The starting design was a 65-residue minibinder that laid a helix and the edge of a small sheet against SmpB, the SsrA-binding protein of Mycoplasma. All structures and effects on binding described here were computed, and none was measured.

Target sequence: MAKVIAKNPLARWNFDLLETYQAGLVLEGWEVKSIRQKKVDLRGAYCLFRKQELYVVNMHVDRYMNAEGNEKRDRKLLLKKQELRKLALSQKMRGLTIVPVTLTLSPRGLVKLTIALGRGKSKFDKREKIKERDQLRQNRSYF

Starting binder: MILELDPEHIGKVYQALGEESDVWVDPIIMEDGTVEFEVDSDGVSEEEVKRVEERIKELVEEANQ

Computed backbone of the complex, before any changes:
Amino acid sequence: MAKVIAKNPLARWNFDLLETYQAGLVLEGWEVKSIRQKKVDLRGAYCLFRKQELYVVNMHVDRYMNAEGNEKRDRKLLLKKQELRKLALSQKMRGLTIVPVTLTLSPRGLVKLTIALGRGKSKFDKREKIKERDQLRQNRSYF
Amino acid sequence: MILELDPEHIGKVYQALGEESDVWVDPIIMEDGTVEFEVDSDGVSEEEVKRVEERIKELVEEANQ
């Protein structure tokens, strides 16, 4: 049974999620170790294409012990060619965003990222669920 | 399975393998710059795992040419 490592709560908050896909990631050894310890954060992460390849950006993986590496490096996503074509077309033609949703481990410890096509929610739809004055005042208390 | 491969080429090896197999494979970049390919054997016959590993080796050799 797959183990849930991290969820992106902002995915469902900001988007109506449609189709989902499972992606692999190109990871370094220290990143795999940190992910297995749930030392990863998907909040604020998103996916984008570069040179016809899909990347997850702003995904944080805590350093593992004394490992050297960039905790927020862009990480290449691995999908089948047909899946990448469908994602790219859906983003361009349907105006959808590609968002990371859930990071899981297989029983053998293989890392899988669930990504989804999402349709953005309007600002007014969120108005009653978010108290914007409360969010703005959070920065003032910092000082 | 650890192979010499420029990590830049991982994507094309993965894409080529995906044209002929649904077996899940994780590439991991090792500290010495080599790439470990972990094949998910769960629910996959030993024969199919061996075939996928042999195919990965061939694709990596092609990428290194």
């Amino acid at each position: 049974m797959a183990k849930v490592i991290a969820k992106n709560p902002l995915a469902r908050w900001n988007f109506d999620l449609l189709e989902t896909y499972q992606a692999g990631l190109v990871l370094e050894g220290w990143e795999v170790k940190s992910i297995r310890q749930k030392k990863v954060d998907l909040r604020g992460a998103y996916c984008l294409f570069r040179k016809q390849e899909l990347y997850v950006v702003n995904m944080h993986v805590d350093r593992y012990m004394n490992a050297e590496g960039n905790e927020k490096r862009d990480r290449k996503l691995l999908l089948k060619k047909q899946e990448l074509r469908k994602l790219a077309l859906s983003q361009k033609m349907r105006g959808l965003t590609i968002v990371p949703v859930t990071l899981t481990l297989s029983p053998r410890g293989l890392v899988k990222l669930t990504i989804a096509l999402g349709r953005g929610k309007s600002k007014f739809d969120k108005r009653e669920k978010i108290k914007e004055r409360d969010q703005l005042r959070q920065n003032r208390s910092y000082f | 399975m650890i192979l010499e491969l420029d990590p830049e080429h991982i994507g094309k090896v993965y894409q080529a393998l995906g044209e002929e197999s649904d077996v899940w494979v994780d590439p991991i970049i090792m500290e010495d710059g080599t790439v470990e390919f972990e094949v998910d054997s769960d629910g996959v016959s030993e024969e199919e795992v061996k075939r996928v590993e042999e195919r990965i080796k061939e694709l990596v050799e092609e990428a290194n040419q």

From the binder's first helix, I10 rested on target V26, Y14 on target L78 and L79, and Q15 on target K81. The second strand made hydrogen bonds to the target backbone, from D26 to target V111 and from I29 to target L27 and G29. In the preceding loop, W24 lay across the target's strands and D22 paired with target K80. Each variant was made from the best binder so far, the incumbent, and compared with it.

The first variant changed Q to D at position 15 and W to Y at position 24. The glutamine had hydrogen-bonded to the backbone of target L79 and K81, and the tryptophan had covered target Q22, A23, G24, L110 and K112. Predicted affinity was far lower, and no reliable binding mode emerged. Both smaller side chains may have fallen short of their partners.

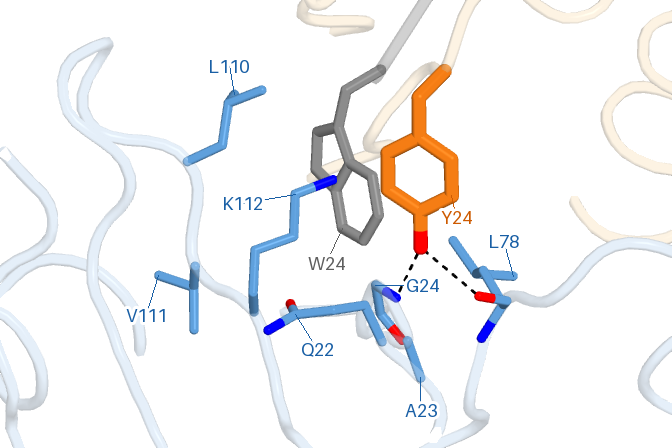
W to Y at position 24, with the old side chain gray, the new one orange and target residues blue, including Q22, L110 and K112. Dashes in these pictures mark polar contacts in a single prediction; only those that persist from model to model count as bonds in the text.

Next came E to D at position 36, which had no steady target contact, and S to D at position 41, which had hydrogen-bonded to target R108. The pair was predicted to be beneficial and was carried forward. Binder D41 formed a salt bridge with that arginine while D36 still had no steady partner, though neither substitution could be credited alone.

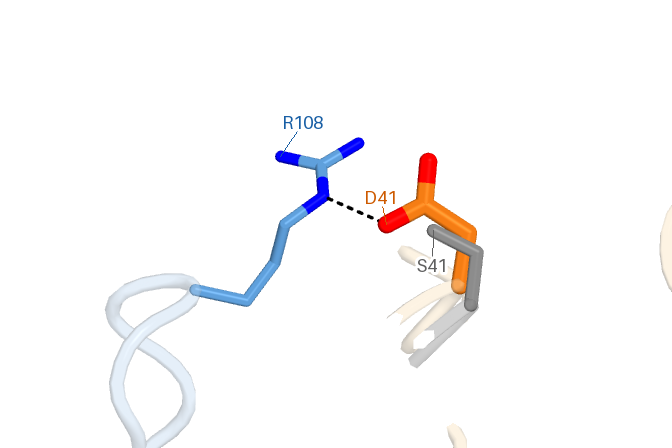
S to D at position 41, beside target R108.

Q to P at position 15 replaced the glutamine that held the target's L79 backbone and leaned on K81. It scored far below the incumbent and could not be placed confidently. Proline cannot donate that hydrogen bond and probably also distorted the helix.

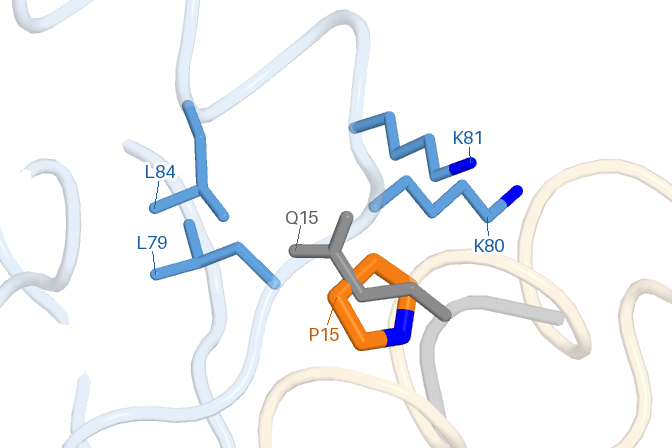
Q to P at position 15, near target L79 and K81.

In the incumbent, E38 formed a salt bridge with target R36. Changing E to R at position 38 was predicted to be deleterious. The new arginine sat close to the target's, presumably turning attraction into repulsion.

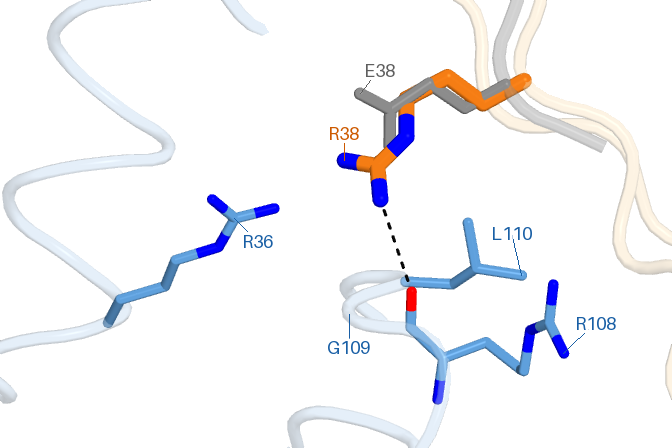
E to R at position 38, near target R36, R108 and L110.

D to E at position 22 lengthened the acid paired with target K80. Predicted affinity was much lower. The salt bridge survived, so the contacts did not explain the loss.

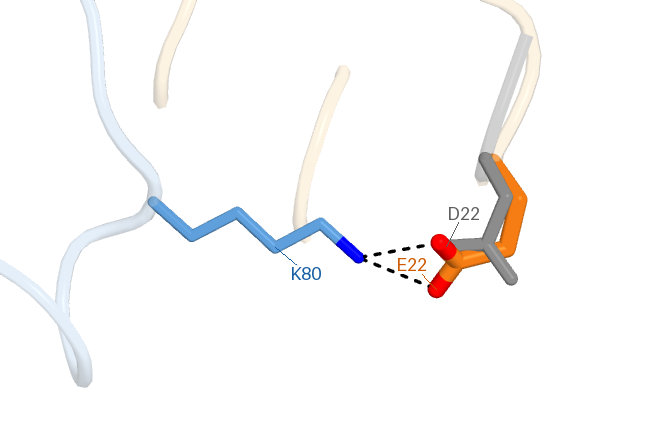
D to E at position 22, beside target K80.

E to Q at position 38 replaced the partner of target R36 with an amide. This variant scored below the incumbent. The glutamine only grazed target L110, suggesting that similar size could not stand in for negative charge.

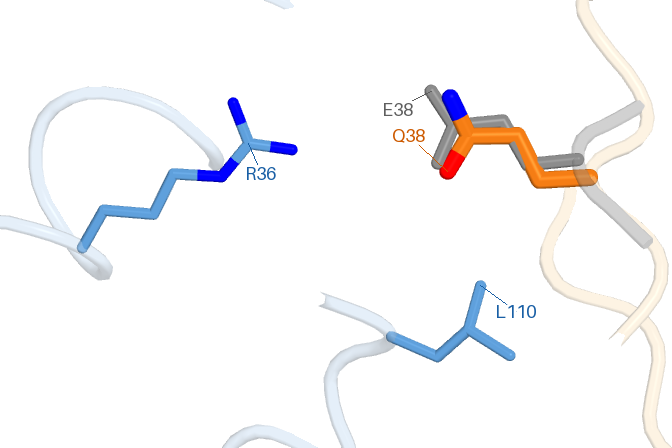
E to Q at position 38, with target R36 and L110.

Q to H at position 15 and W to D at position 24 altered the contacts with target L79 and K81 and with the patch around target G24. Together they lowered predicted affinity. Binder H15 kept the glutamine's contacts and added a hydrogen bond to target E53, while D24 paired with target K112. These gains apparently could not offset losing the tryptophan's packing and the bridge from E38 to target R36.

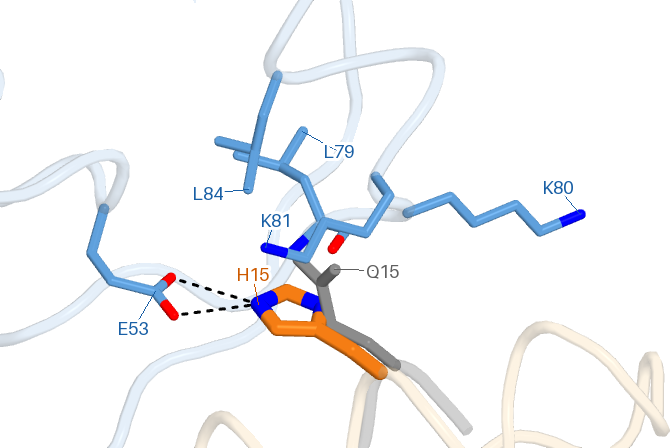
Q to H at position 15, near target E53, L79 and K81.

I to V at position 28 trimmed a side chain lying against target E28 and V32, and was predicted to be deleterious. Valine kept both neighbors, but binder W24, D26 and E38 lost their contacts with target L110, V111 and R36, respectively. The smaller residue may have shifted how the sheet sat.

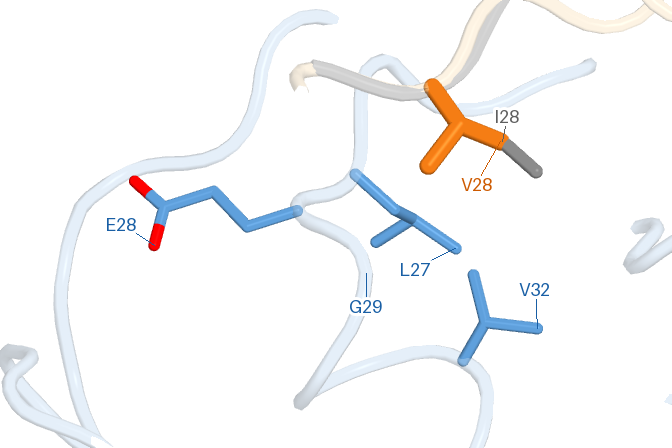
I to V at position 28, with target E28 and V32.

Another variant combined I to T at position 10 with D to H at position 26. The isoleucine had touched target V26, and the aspartate target L110 and the V111 backbone. It scored far below the incumbent, with no dependable placement. A weakened hydrophobic contact or a disrupted hydrogen bond could have been responsible.

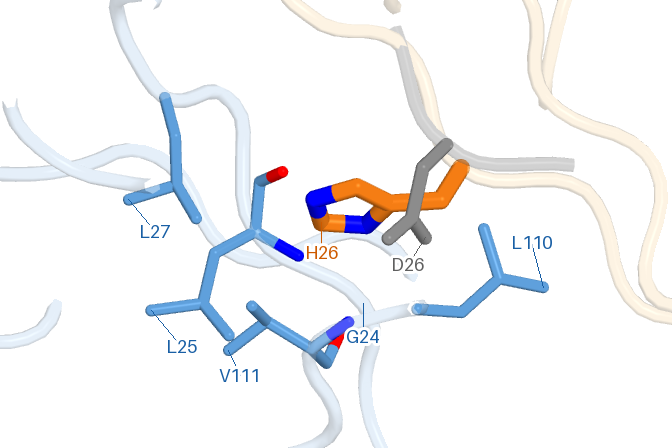
D to H at position 26, near target L25, L110 and V111.

E to P at position 19 came with D to Q at position 40. The glutamate had brushed target K81, and the aspartate had rested on target L110. Predicted affinity fell steeply, and the pose became uncertain. Proline may have strained the helix, but its effect could not be separated from the loop substitution.

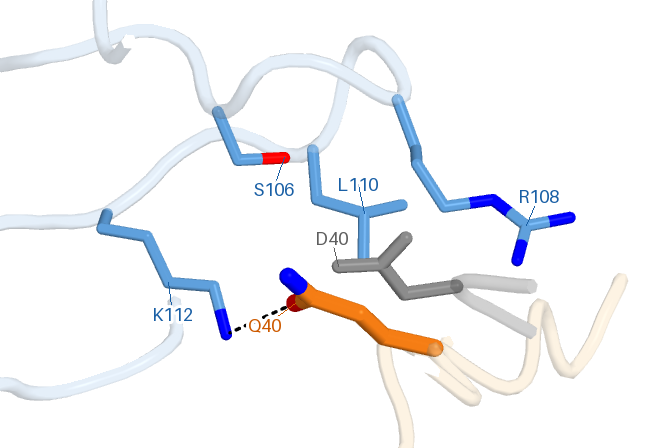
D to Q at position 40, near target S106, R108 and L110.

E to Q at position 8, marginally in contact with target K76, was paired with D to H at position 40, against target L110. The combination was predicted to be strongly deleterious and gave no convincing complex. Removing acids may have been costly beside this basic surface.

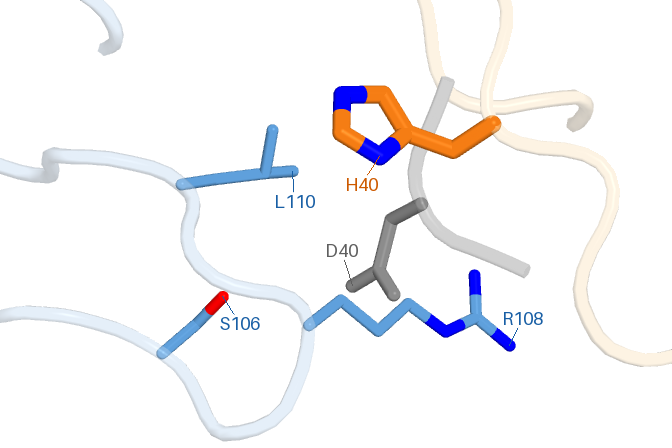
D to H at position 40, with target S106, R108 and L110.

I to A at position 28 cut the side chain facing target E28 and V32 to a methyl group. Predicted affinity was far lower, and the binder had no settled position. Alongside the milder loss with valine, this suggested a need for hydrophobic bulk.

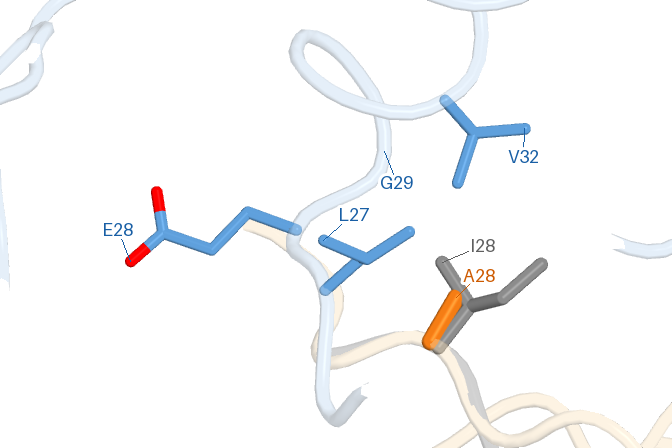
I to A at position 28, overlaid on the earlier design's pose near target E28 and V32.

Y to E at position 14 exchanged the ring on target L78 and L79 for an acid. The variant scored far below the incumbent and could not be seated reliably. A carboxylate was probably a poor cover for leucines.

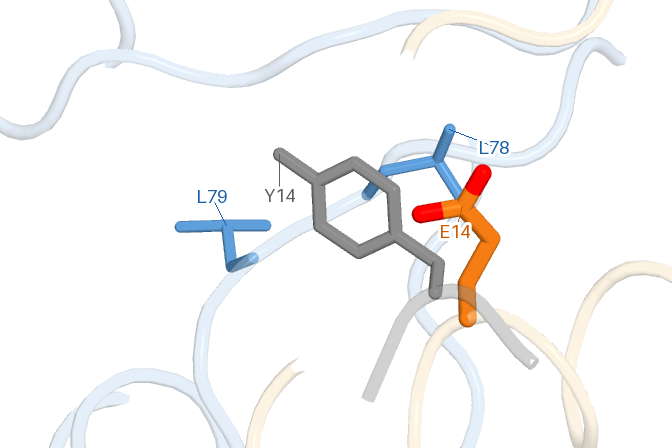
Y to E at position 14, with target L78 and L79.

D to K at position 22 and E to Q at position 38 removed the acids paired with target K80 and R36. Predicted affinity was much lower, with no trustworthy pose. The drop exceeded that for Q38 alone, so the lysine likely added harm, perhaps by repelling target K80.

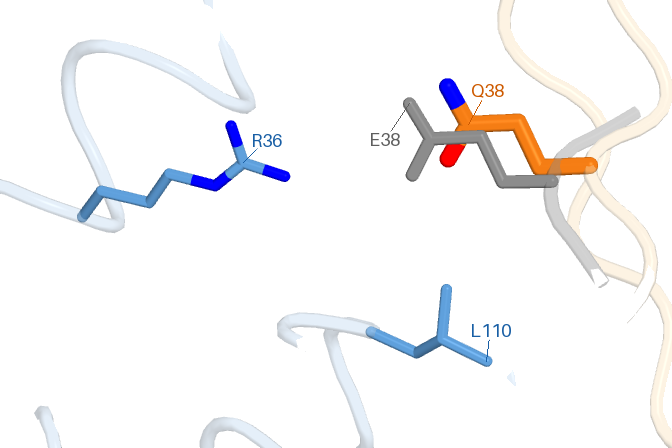
E to Q at position 38, near target R36 and L110.

G to N at position 18 and D to L at position 42 changed residues that had only skimmed target K80 and P107. They were predicted to be strongly deleterious, leaving the binding mode unresolved. Such light contacts offered little explanation.

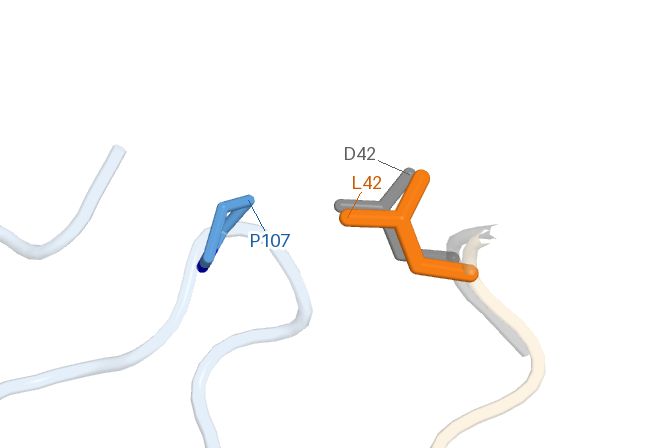
D to L at position 42, beside target P107.

D to N at position 40 neutralized the residue on target L110 while nearly preserving its shape. It scored far below the incumbent, without a reliable pose. The carboxylate may have supported the binder's loop or complemented nearby target R108, consistent with the losses in variants carrying glutamine or histidine there.

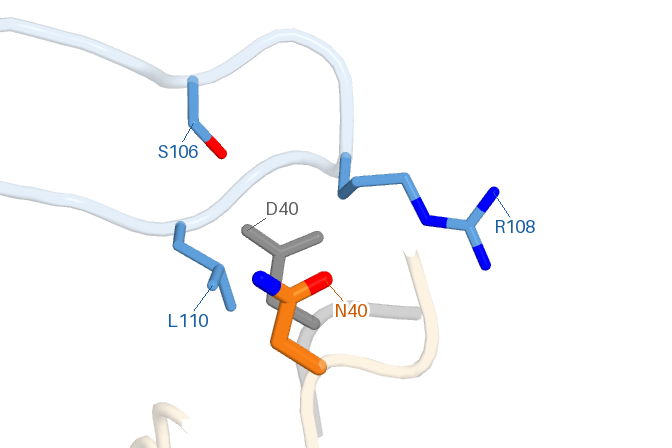
D to N at position 40, with target S106, R108 and L110.

Y to W at position 14 enlarged the aromatic residue over target L78 and L79. Predicted affinity was higher, and this became the incumbent. Tryptophan met the same leucines and probably covered them more fully. The gain came although D22 lost its bridge to target K80 and W24 its contact with target Q22.

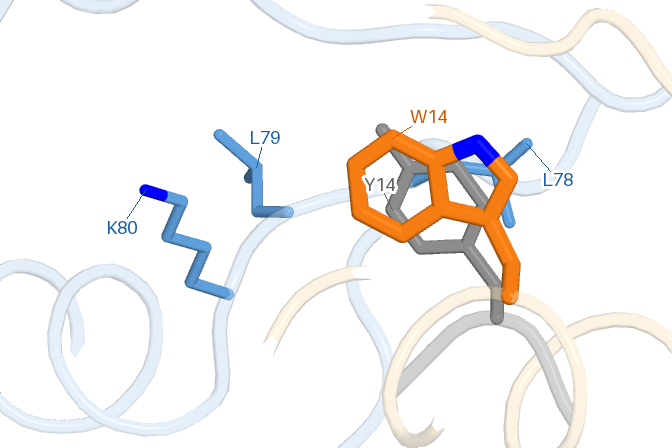
Y to W at position 14, with target L78, L79 and K80.

D to S at position 41 restored the original residue in place of the acid paired with target R108. The reversal was predicted to be neutral, and D41 stayed. Serine hydrogen-bonded to the same arginine, so the salt bridge seemed dispensable in this background, and the earlier gain may have owed something to binder D36.

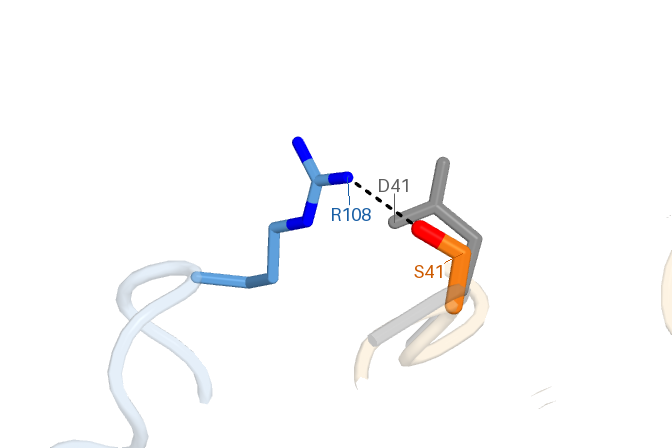
D to S at position 41, beside target R108.

G to A at position 11 and G to R at position 18 replaced helix glycines that had lightly touched target L78 and K80, respectively. The variant scored above the incumbent and replaced it. Alanine brushed target K76 and L78, while arginine packed against target K80. Added packing or a steadier helix might explain the gain, though neither substitution was tested alone.

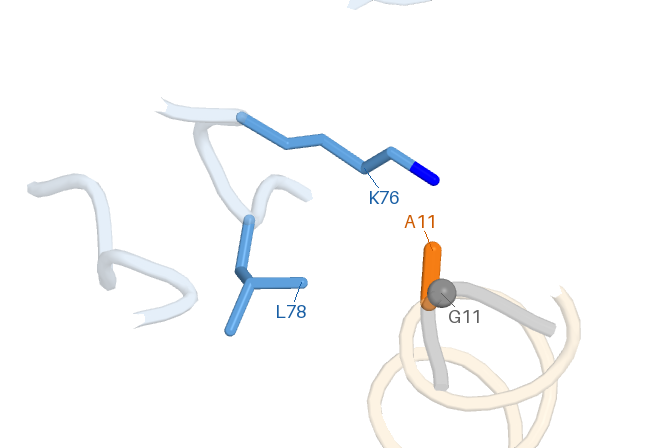
G to A at position 11, with target K76 and L78.

That variant was the best overall, with a confidently modelled interface and predicted affinity far higher than at the start. It carried A11, W14, R18, D36 and D41.

Final binder: MILELDPEHIAKVWQALREESDVWVDPIIMEDGTVDFEVDDDGVSEEEVKRVEERIKELVEEANQ

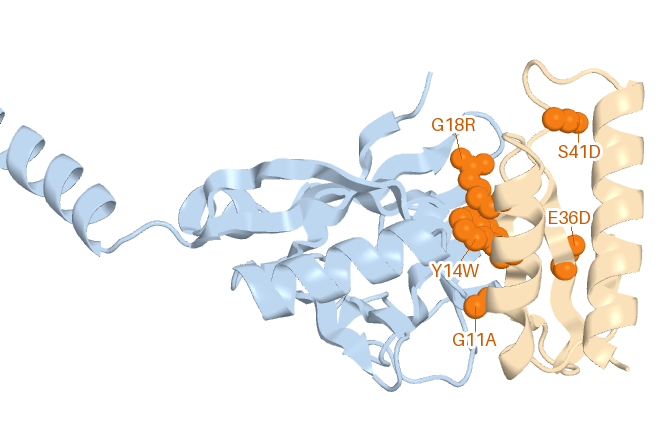
The final complex, with the target pale blue, the binder pale orange and side chains that differ from the start as orange spheres.

The predictions favored a binder with a large aromatic at position 14 over target L78 and L79, and isoleucine at 28 against target E28 and V32. Tryptophan at 24 and isoleucine at 10 appeared to belong to this hydrophobic core too, although they were changed only in pairs. Binder Q15, D26 and I29 held the target backbone, and alanine at 11 with arginine at 18 was preferred to glycines. Around this core, the predictions favored glutamate at 38 facing target R36 and specifically aspartate at 22 and 40, while either serine or aspartate at 41 suited target R108. They argued against proline in the contacting helix, smaller or acidic replacements for the hydrophobic anchors, and neutralizing or reversing the acids at 22, 38 and 40.